The binder covers a patch of a DUF4371 domain-containing protein from Pancrustacea, made of several strands, the loops beside them and a helix near the N-terminus. The strands offer leucine and aromatic side chains, with charged and polar groups around them.

Target sequence: MSSDIESFLCNYLQTTHFSIQLDESTLPDNAALLLAYVRFVMNQEIYEELLFARTLITDTKGESIFHVLKDYFIEKAIPLSNIISVATDGAPAMVGRYRGFISYLKQNVSGVLAIHCVIHRQHLVAKNLSSV

Starting nanobody: QVQLVESGGGLVQAGGSLRLSCAASGFTFSVAVWAWYRQAPGKEREWVAAIITGNDETKYADSVKGRFTISRDNAKNTVYLQMNSLKPEDTAVYYCYVIRTGKYWGQGTQVTVSA

A model of the two together, with the target as the first chain:
């Protein structure tokens, strides 16, 4: 039942374009947690869903964050080129000119937009698959 | 609306065991971060354990490693905390916490460990 939702979402993302938002959270004991949300259109409606969560075992540098994302996309066979925009906070690990996550993403995805979007996770604006 | 309901708390003697449950409604069991926190009287809320249901990665606070086990049941949309070798120091209200599209807390369940 739960794997069906993730599998459905990943299969859909293989064939459509979407926006992604990355947040960092911290578990106690200094375990950094990367949260990746996707925002996409299905049946003429806007959806937002937590795509994955992963601990950042090695460090929280932009390159490490990019490789966590890339590895997940490879595992689920989702083309990185399907990402049309990315929203992150303004932390140096995300927005640094040469070693930030966005720099690595732009080297791998032509034309991707790096945006600041405070409304990506508003619960009243978008539906999510788990509530349908 | 996502709702979390904890259960399984109670009074137990030191050395005993309890199994806490956190049942979720308002979403189908999917990728989420589930955690247990606890708060003893007069103390700050502290983290106990976590499970990421996408890859089943688990983590534990040092004070409970080897004694507590977090697990899940997908069919019941429920996460468990098995608490063994309980000590009086484990006395607290235990809260379920979930990160999905939002961050949600349960109302808590009391665990009391008598000497």
């Amino acid at each position: 039942m739960s794997s069906d939702i993730e599998s459905f979402l990943c299969n859909y993302l293989q064939t459509t374009h979407f926006s992604i938002q990355l947040d960092e959270s911290t578990l106690p004991d200094n375990a950094a947690l990367l949260l990746a949300y996707v925002r996409f259109v299905m049946n003429q409606e806007i959806y937002e869903e937590l795509l994955f969560a992963r601990t950042l075992i090695t460090d929280t540098k932009g390159e490490s964050i990019f490789h966590v994302l890339k590895d997940y996309f490879i595992e689920k066979a989702i083309p990185l080129s399907n990402i049309i925009s990315v929203a992150t906070d303004g932390a140096p690990a995300m927005v640094g000119r040469y070693r930030g996550f966005i720099s690595y993403l732009k080297q791998n995805v032509s034309g991707v937009l790096a945006i600041h979007c405070v409304i990506h996770r508003q619960h009243l604006v978008a539906k999510n698959l788990s509530s349908v | 609306q996502v709702q979390l309901v904890e259960s399984g708390g109670g009074l137990v003697q030191a050395g005993g065991s309890l199994r806490l449950s956190c049942a979720a409604s308002g979403f189908t069991f999917s990728v989420a971060v589930w955690a247990w926190y606890r708060q003893a009287p007069g103390k700050e809320r502290e983290w106990v354990a976590a499970i990421i249901t996408g890859n089943d990665e688990t983590k534990y606070a040092d004070s409970v490693k080897g004694r507590f086990t977090i697990s899940r049941d997908n069919a019941k949309n429920t996460v468990y905390l098995q608490m063994n070798s309980l000590k009086p120091e484990d006395t607290a209200v235990y809260y379920c916490y979930v990160i999905r599209t939002g961050k949600y807390w349960g109302q808590g369940t009391q665990v009391t460990v008598s000497a």

Numbering runs sequentially along each chain and follows no antibody scheme. All structures and binding effects here are computed, not measured, and may be mistaken.

## Trial 1: CDR1

The G26A+A32Y form is predicted to perform far worse than the starting design. Binder Gly26 has no stable contact, and Ala32 only grazes target Leu50. The variant cannot be placed reliably on the target. Tyrosine may crowd the interface, or losing glycine may strain the loop.

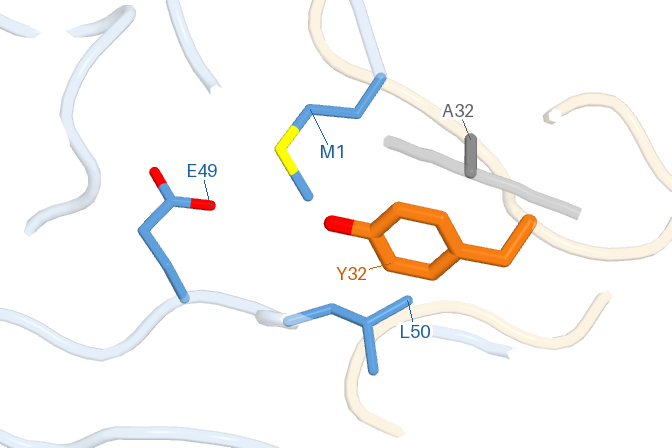
A32Y near target Met1, Glu49 and Leu50, with the old side chain gray, the new one orange and target residues blue. These views use one predicted model apiece and draw its polar contacts as dashes; the text goes by what most predictions agree on, which may be fewer bonds.

## Trial 2: CDR2 and CDR3

E57R+T101N looks like a large step backward in predicted binding. Binder Glu57 hydrogen-bonds to target Thr55, while Thr101 lies lightly against the target's Tyr37, Glu48 to Leu50, and Asn128. No dependable binding mode emerges. Arginine replaces a hydrogen-bond acceptor with a donor of opposite charge, a plausible cost, though the asparagine may contribute.

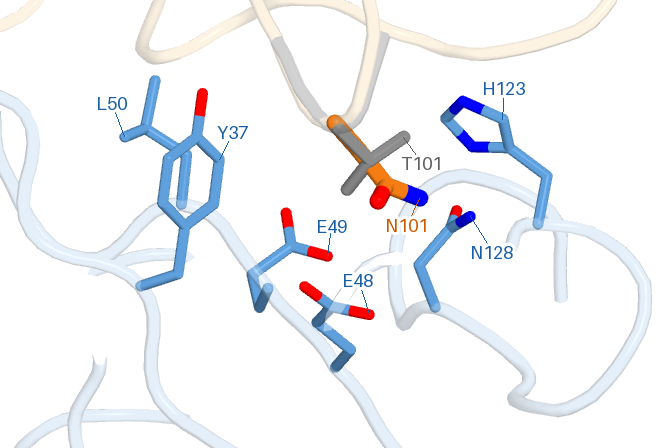
T101N, overlaid on the earlier pose, near target Tyr37, Glu49 and Leu50.

## Trial 3: CDR1 and CDR2

It would seem that T28R+E57T+K59T leaves predicted affinity lower. Binder Thr28 rests on target Met1 and Ile5 and shares a backbone hydrogen bond with Ser130. Binder Glu57 and Lys59 both meet target Thr55, and Lys59 also reaches Ala31. The new placement is uncertain; two short threonines may fail to span those distances.

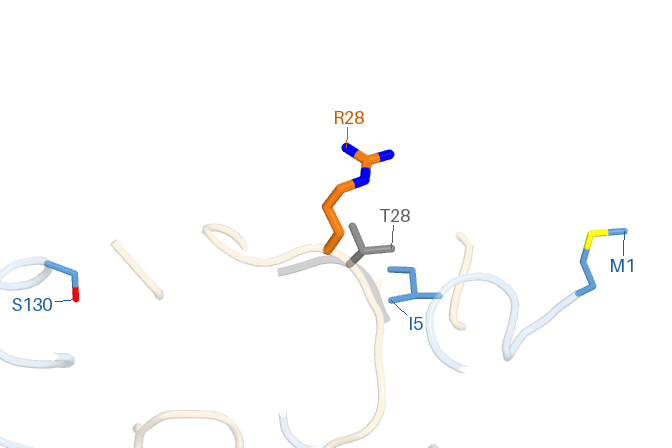
T28R beside target Met1, Ile5 and Ser130.

## Trial 4: CDR1

The F27K variant is dropped, with weaker predicted binding. Binder Phe27 lies against target Ser130, whereas lysine yields no trustworthy pose. The aromatic ring may supply packing or loop support that a flexible, charged chain cannot.

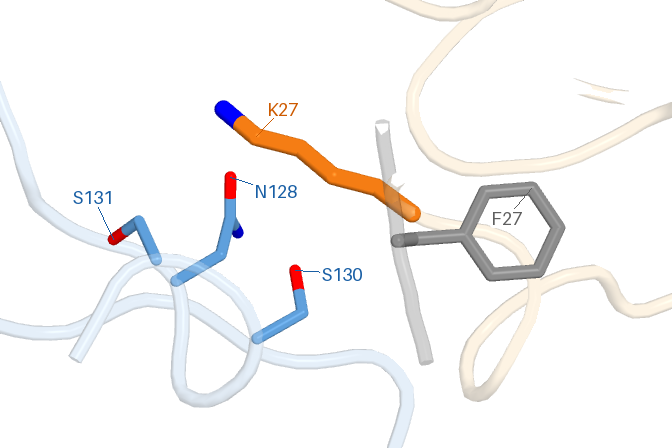
F27K near target Asn128, Ser130 and Ser131.

## Trial 5: CDR1

Predicted affinity after V31I is reduced. Binder Val31 nestles among target Glu6, Leu50 and Phe52, and the isoleucine variant finds no clear placement. The edit keeps the hydrophobic character and adds just one carbon, which suggests a tight fit.

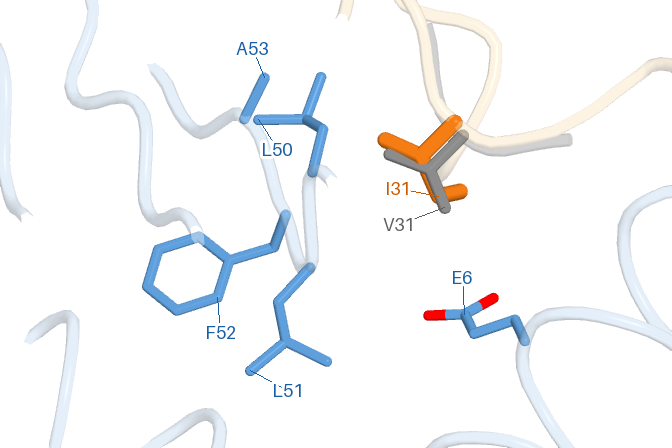
V31I among target Glu6, Leu50 and Phe52.

## Trial 6: CDR1

The V31Y form is predicted to perform far worse than the current lead, still the starting design. Again, valine's contacts with target Glu6, Leu50 and Phe52 give way to an uncertain pose. A bigger penalty for a bigger side chain supports the inference that space is limited.

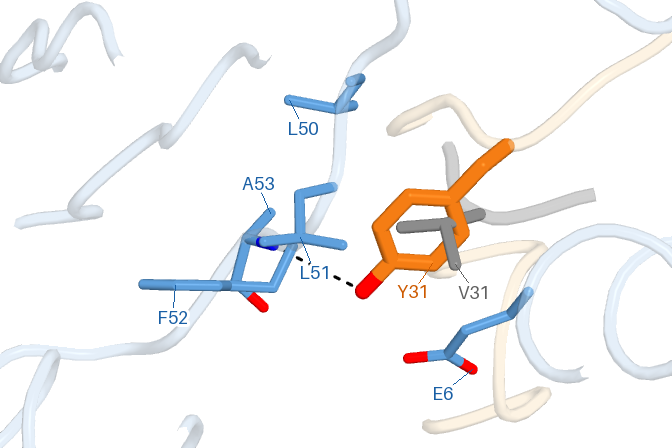
V31Y among target Glu6, Leu50 and Phe52.

## Trial 7: CDR1

The S30T mutant looks like a wash in predicted binding and is not kept. Threonine retains binder Ser30's contact with target Ile5 and adds one with Ser130. The extra methyl group appears to fit without earning anything.

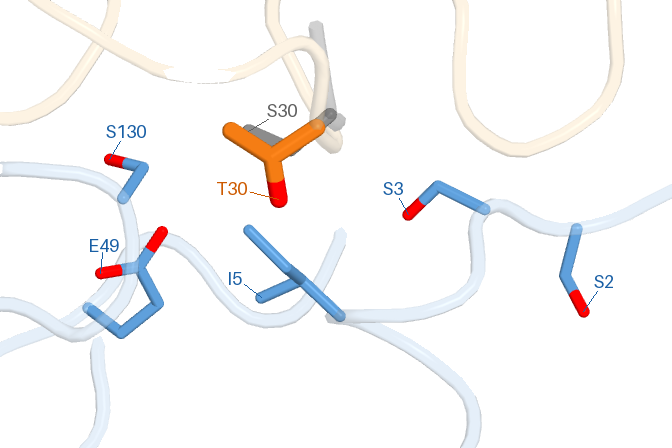
S30T near target Ile5 and Ser130.

## Trial 8: CDR1 and CDR3

F27N+R100N+T101N appears to leave predicted affinity lower. Binder Arg100 forms a salt bridge with target Glu49 and hydrogen bonds to Ser130 and, through its backbone, Tyr37. The variant has no reliable pose. Neutral asparagine cannot keep the salt bridge, but the binder also gives up Phe27's packing and Thr101's light contacts, so the cause is unresolved.

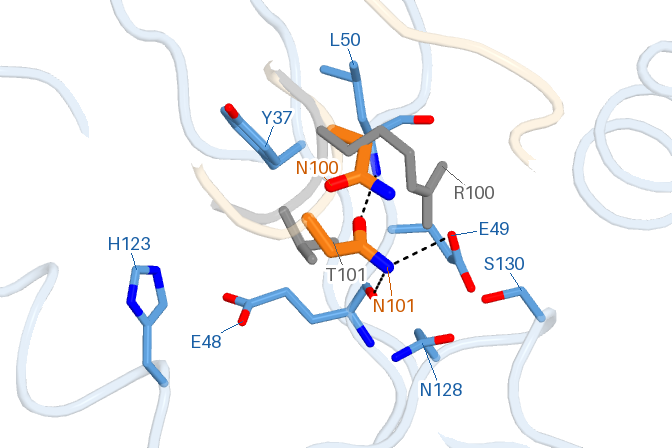
T101N and R100N near target Tyr37, Glu49 and Ser130.

## Trial 9: CDR1

The T28H+F29Y variant is a keeper, predicted to bind better, and becomes the current lead. Binder His28 stays against target Ile5 but lacks threonine's Met1 contact and backbone bond to Ser130. Binder Tyr29 only brushes target Ile5, where phenylalanine touched and hydrogen-bonded to Ser2. These thinner contacts do not explain the gain, and neither edit is tested alone.

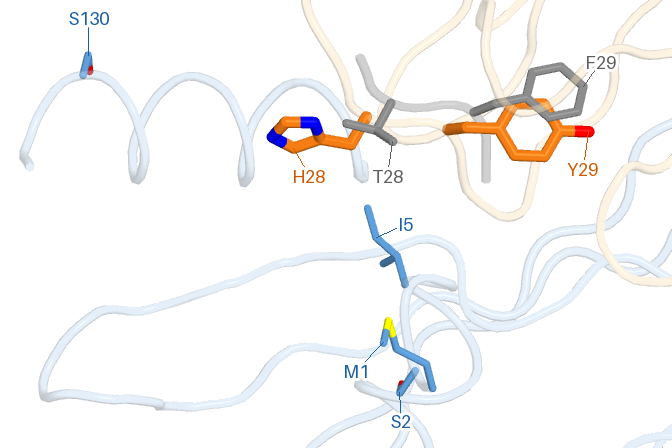
T28H and F29Y near target Met1, Ser2, Ile5 and Ser130.

## Trial 10: CDR2 and CDR3

Predicted affinity after I52L+R100S+G102F is sharply reduced. In the current lead, binder Ile52 sits against target Ala53 and Arg54, Arg100 pairs with Glu49, and Gly102 makes no lasting contact. The variant's position is poorly defined. Losing the salt bridge is again a candidate, as are leucine's different branching and phenylalanine's bulk.

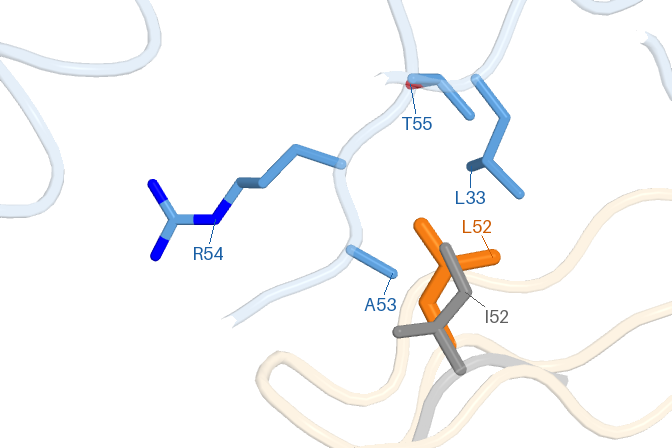
I52L near target Leu33, Ala53, Arg54 and Thr55.

## Trial 11: CDR1, CDR2 and CDR3

The S30G+G54D+I99L form is predicted to outperform the current lead and replaces it. Binder Gly54 only skimmed target Glu6; Asp54 lies against Phe52 and Arg54, hydrogen-bonds to the Ala53 backbone and forms a salt bridge with Arg54. Binder Gly30 trades serine's contact with target Ile5 for faint ones with Ser2 and Glu6. Binder Leu99 stays loosely on target Leu35 and Leu50 but leaves Tyr37.

The pose shifts: binder Lys59 gains contact with target Leu27 and a salt bridge with Asp29, while binder Asn55 leaves target Arg54. The new charge pairs could explain the gain, though no edit is isolated.

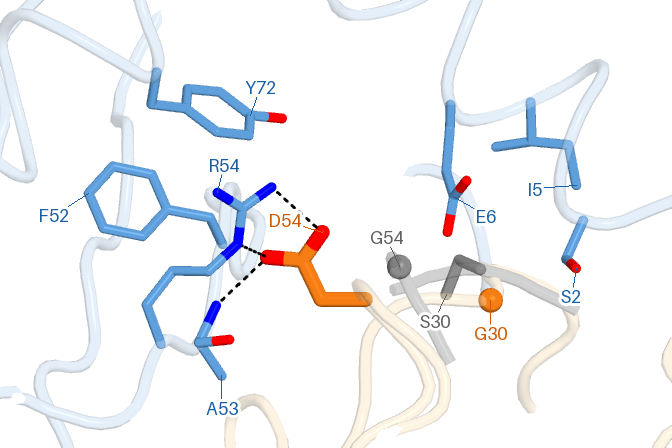
G54D and S30G with target Ser2, Ile5, Glu6, Phe52, Ala53 and Arg54.

## Trial 12: CDR1

G26N+H28Y+V31F looks like a major setback in predicted binding. Binder position 26 loses its slight contact with target Ser130, and position 28 moves from Ile5 and Ser130 to Asn128. Binder Phe31 merely grazes target Leu50, giving up valine's close fit and backbone hydrogen bond to Glu6. Binder Asp54 also loses target Phe52 and its bond to Ala53. This is consistent with crowding at position 31, although the other edits may share the cost.

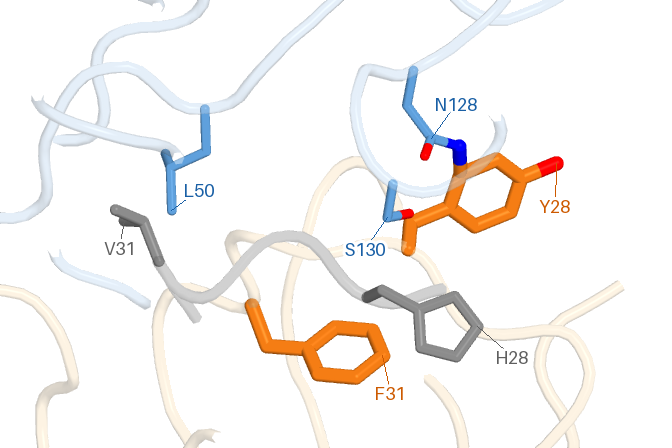
V31F and H28Y, with the old binder overlaid on the new pose, near target Leu50, Asn128 and Ser130.

## Trial 13: CDR1

It would seem that A35I leaves predicted affinity higher, and it joins the current lead. Binder Ala35 has no consistent contact, whereas isoleucine reaches target Pro28, which binder Trp47 also touches. The longer hydrophobic side chain probably fills a gap against the proline ring.

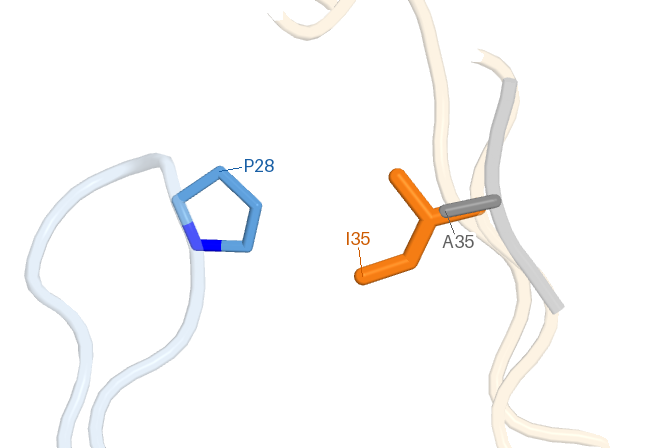
A35I beside target Pro28.

## Trial 14: CDR2

The K59Y variant is dropped, with much weaker predicted binding. Tyrosine keeps binder Lys59's contact with target Leu27 but loses Asp29 and the salt bridge. Binder Glu57 also stops resting against target Thr55. Lysine probably suits this spot because its carbon chain meets the leucine while its charged tip pairs with the aspartate.

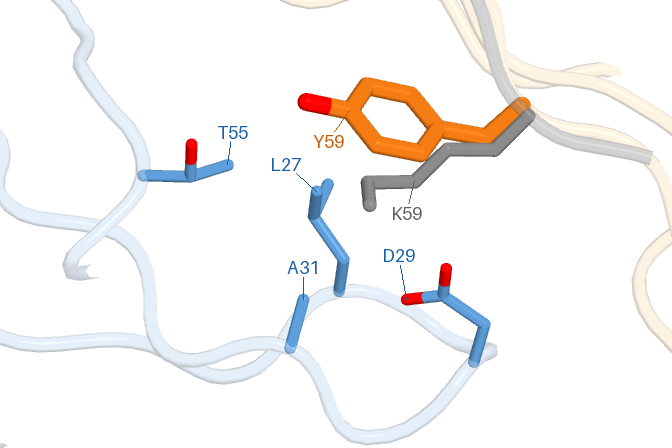
K59Y near target Leu27, Asp29, Ala31 and Thr55.

## Trial 15: CDR1

Predicted affinity after H28L is essentially unchanged, so the current lead stays. Binder His28 touches target Ile5 and makes a backbone hydrogen bond to Ser130; leucine simply leans on Ser130. Binder Thr101 gains a backbone hydrogen bond to target Arg121, which may offset the losses.

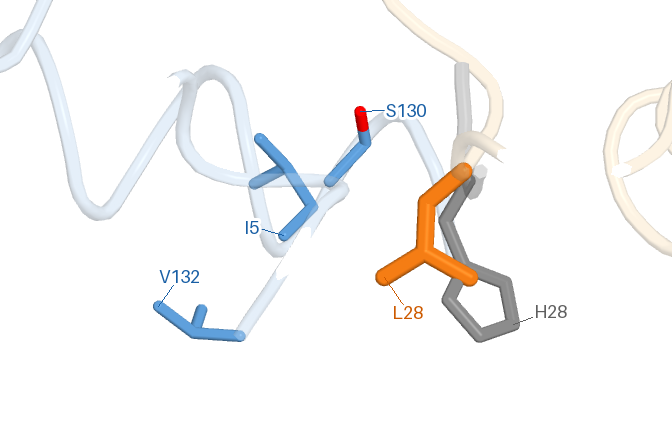
H28L near target Ile5, Ser130 and Val132.

## Final design

The best design carries T28H+F29Y+S30G+A35I+G54D+I99L. It is predicted to bind far better than the start, with a confidently modelled interface.

Final sequence: QVQLVESGGGLVQAGGSLRLSCAASGFHYGVAVWIWYRQAPGKEREWVAAIITDNDETKYADSVKGRFTISRDNAKNTVYLQMNSLKPEDTAVYYCYVLRTGKYWGQGTQVTVSA

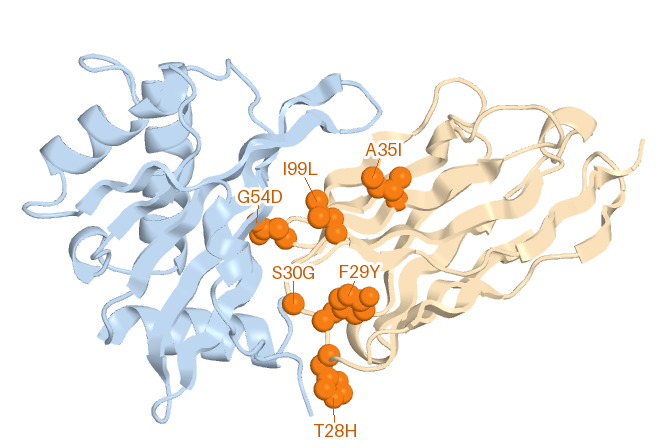
The final complex, with the target pale blue, the binder pale orange and side chains that differ from the start as orange spheres.

## What this target wants

The predictions favor compact hydrophobic packing flanked by matched charges. Binder position 31 prefers valine against target Glu6, Leu50 and Phe52, while position 35 benefits from isoleucine, joining Trp47 on target Pro28. Binder Ile52 and Leu99 add contacts with target Ala53 and Leu35.

The best model pairs binder Lys59 with target Asp29, binder Asp54 with target Arg54, and binder Arg100 with target Glu49. Binder Glu57 hydrogen-bonds to target Thr55, and binder Thr101 meets target Tyr37 and Glu49. Of these polar residues, only Lys59 is tested by a single edit.

Binder positions 28 and 30 tolerate some variation. The predictions argue against enlarging Val31, putting lysine in place of Phe27 or replacing Lys59 with tyrosine, and more tentatively against removing the charges of Glu57 and Arg100.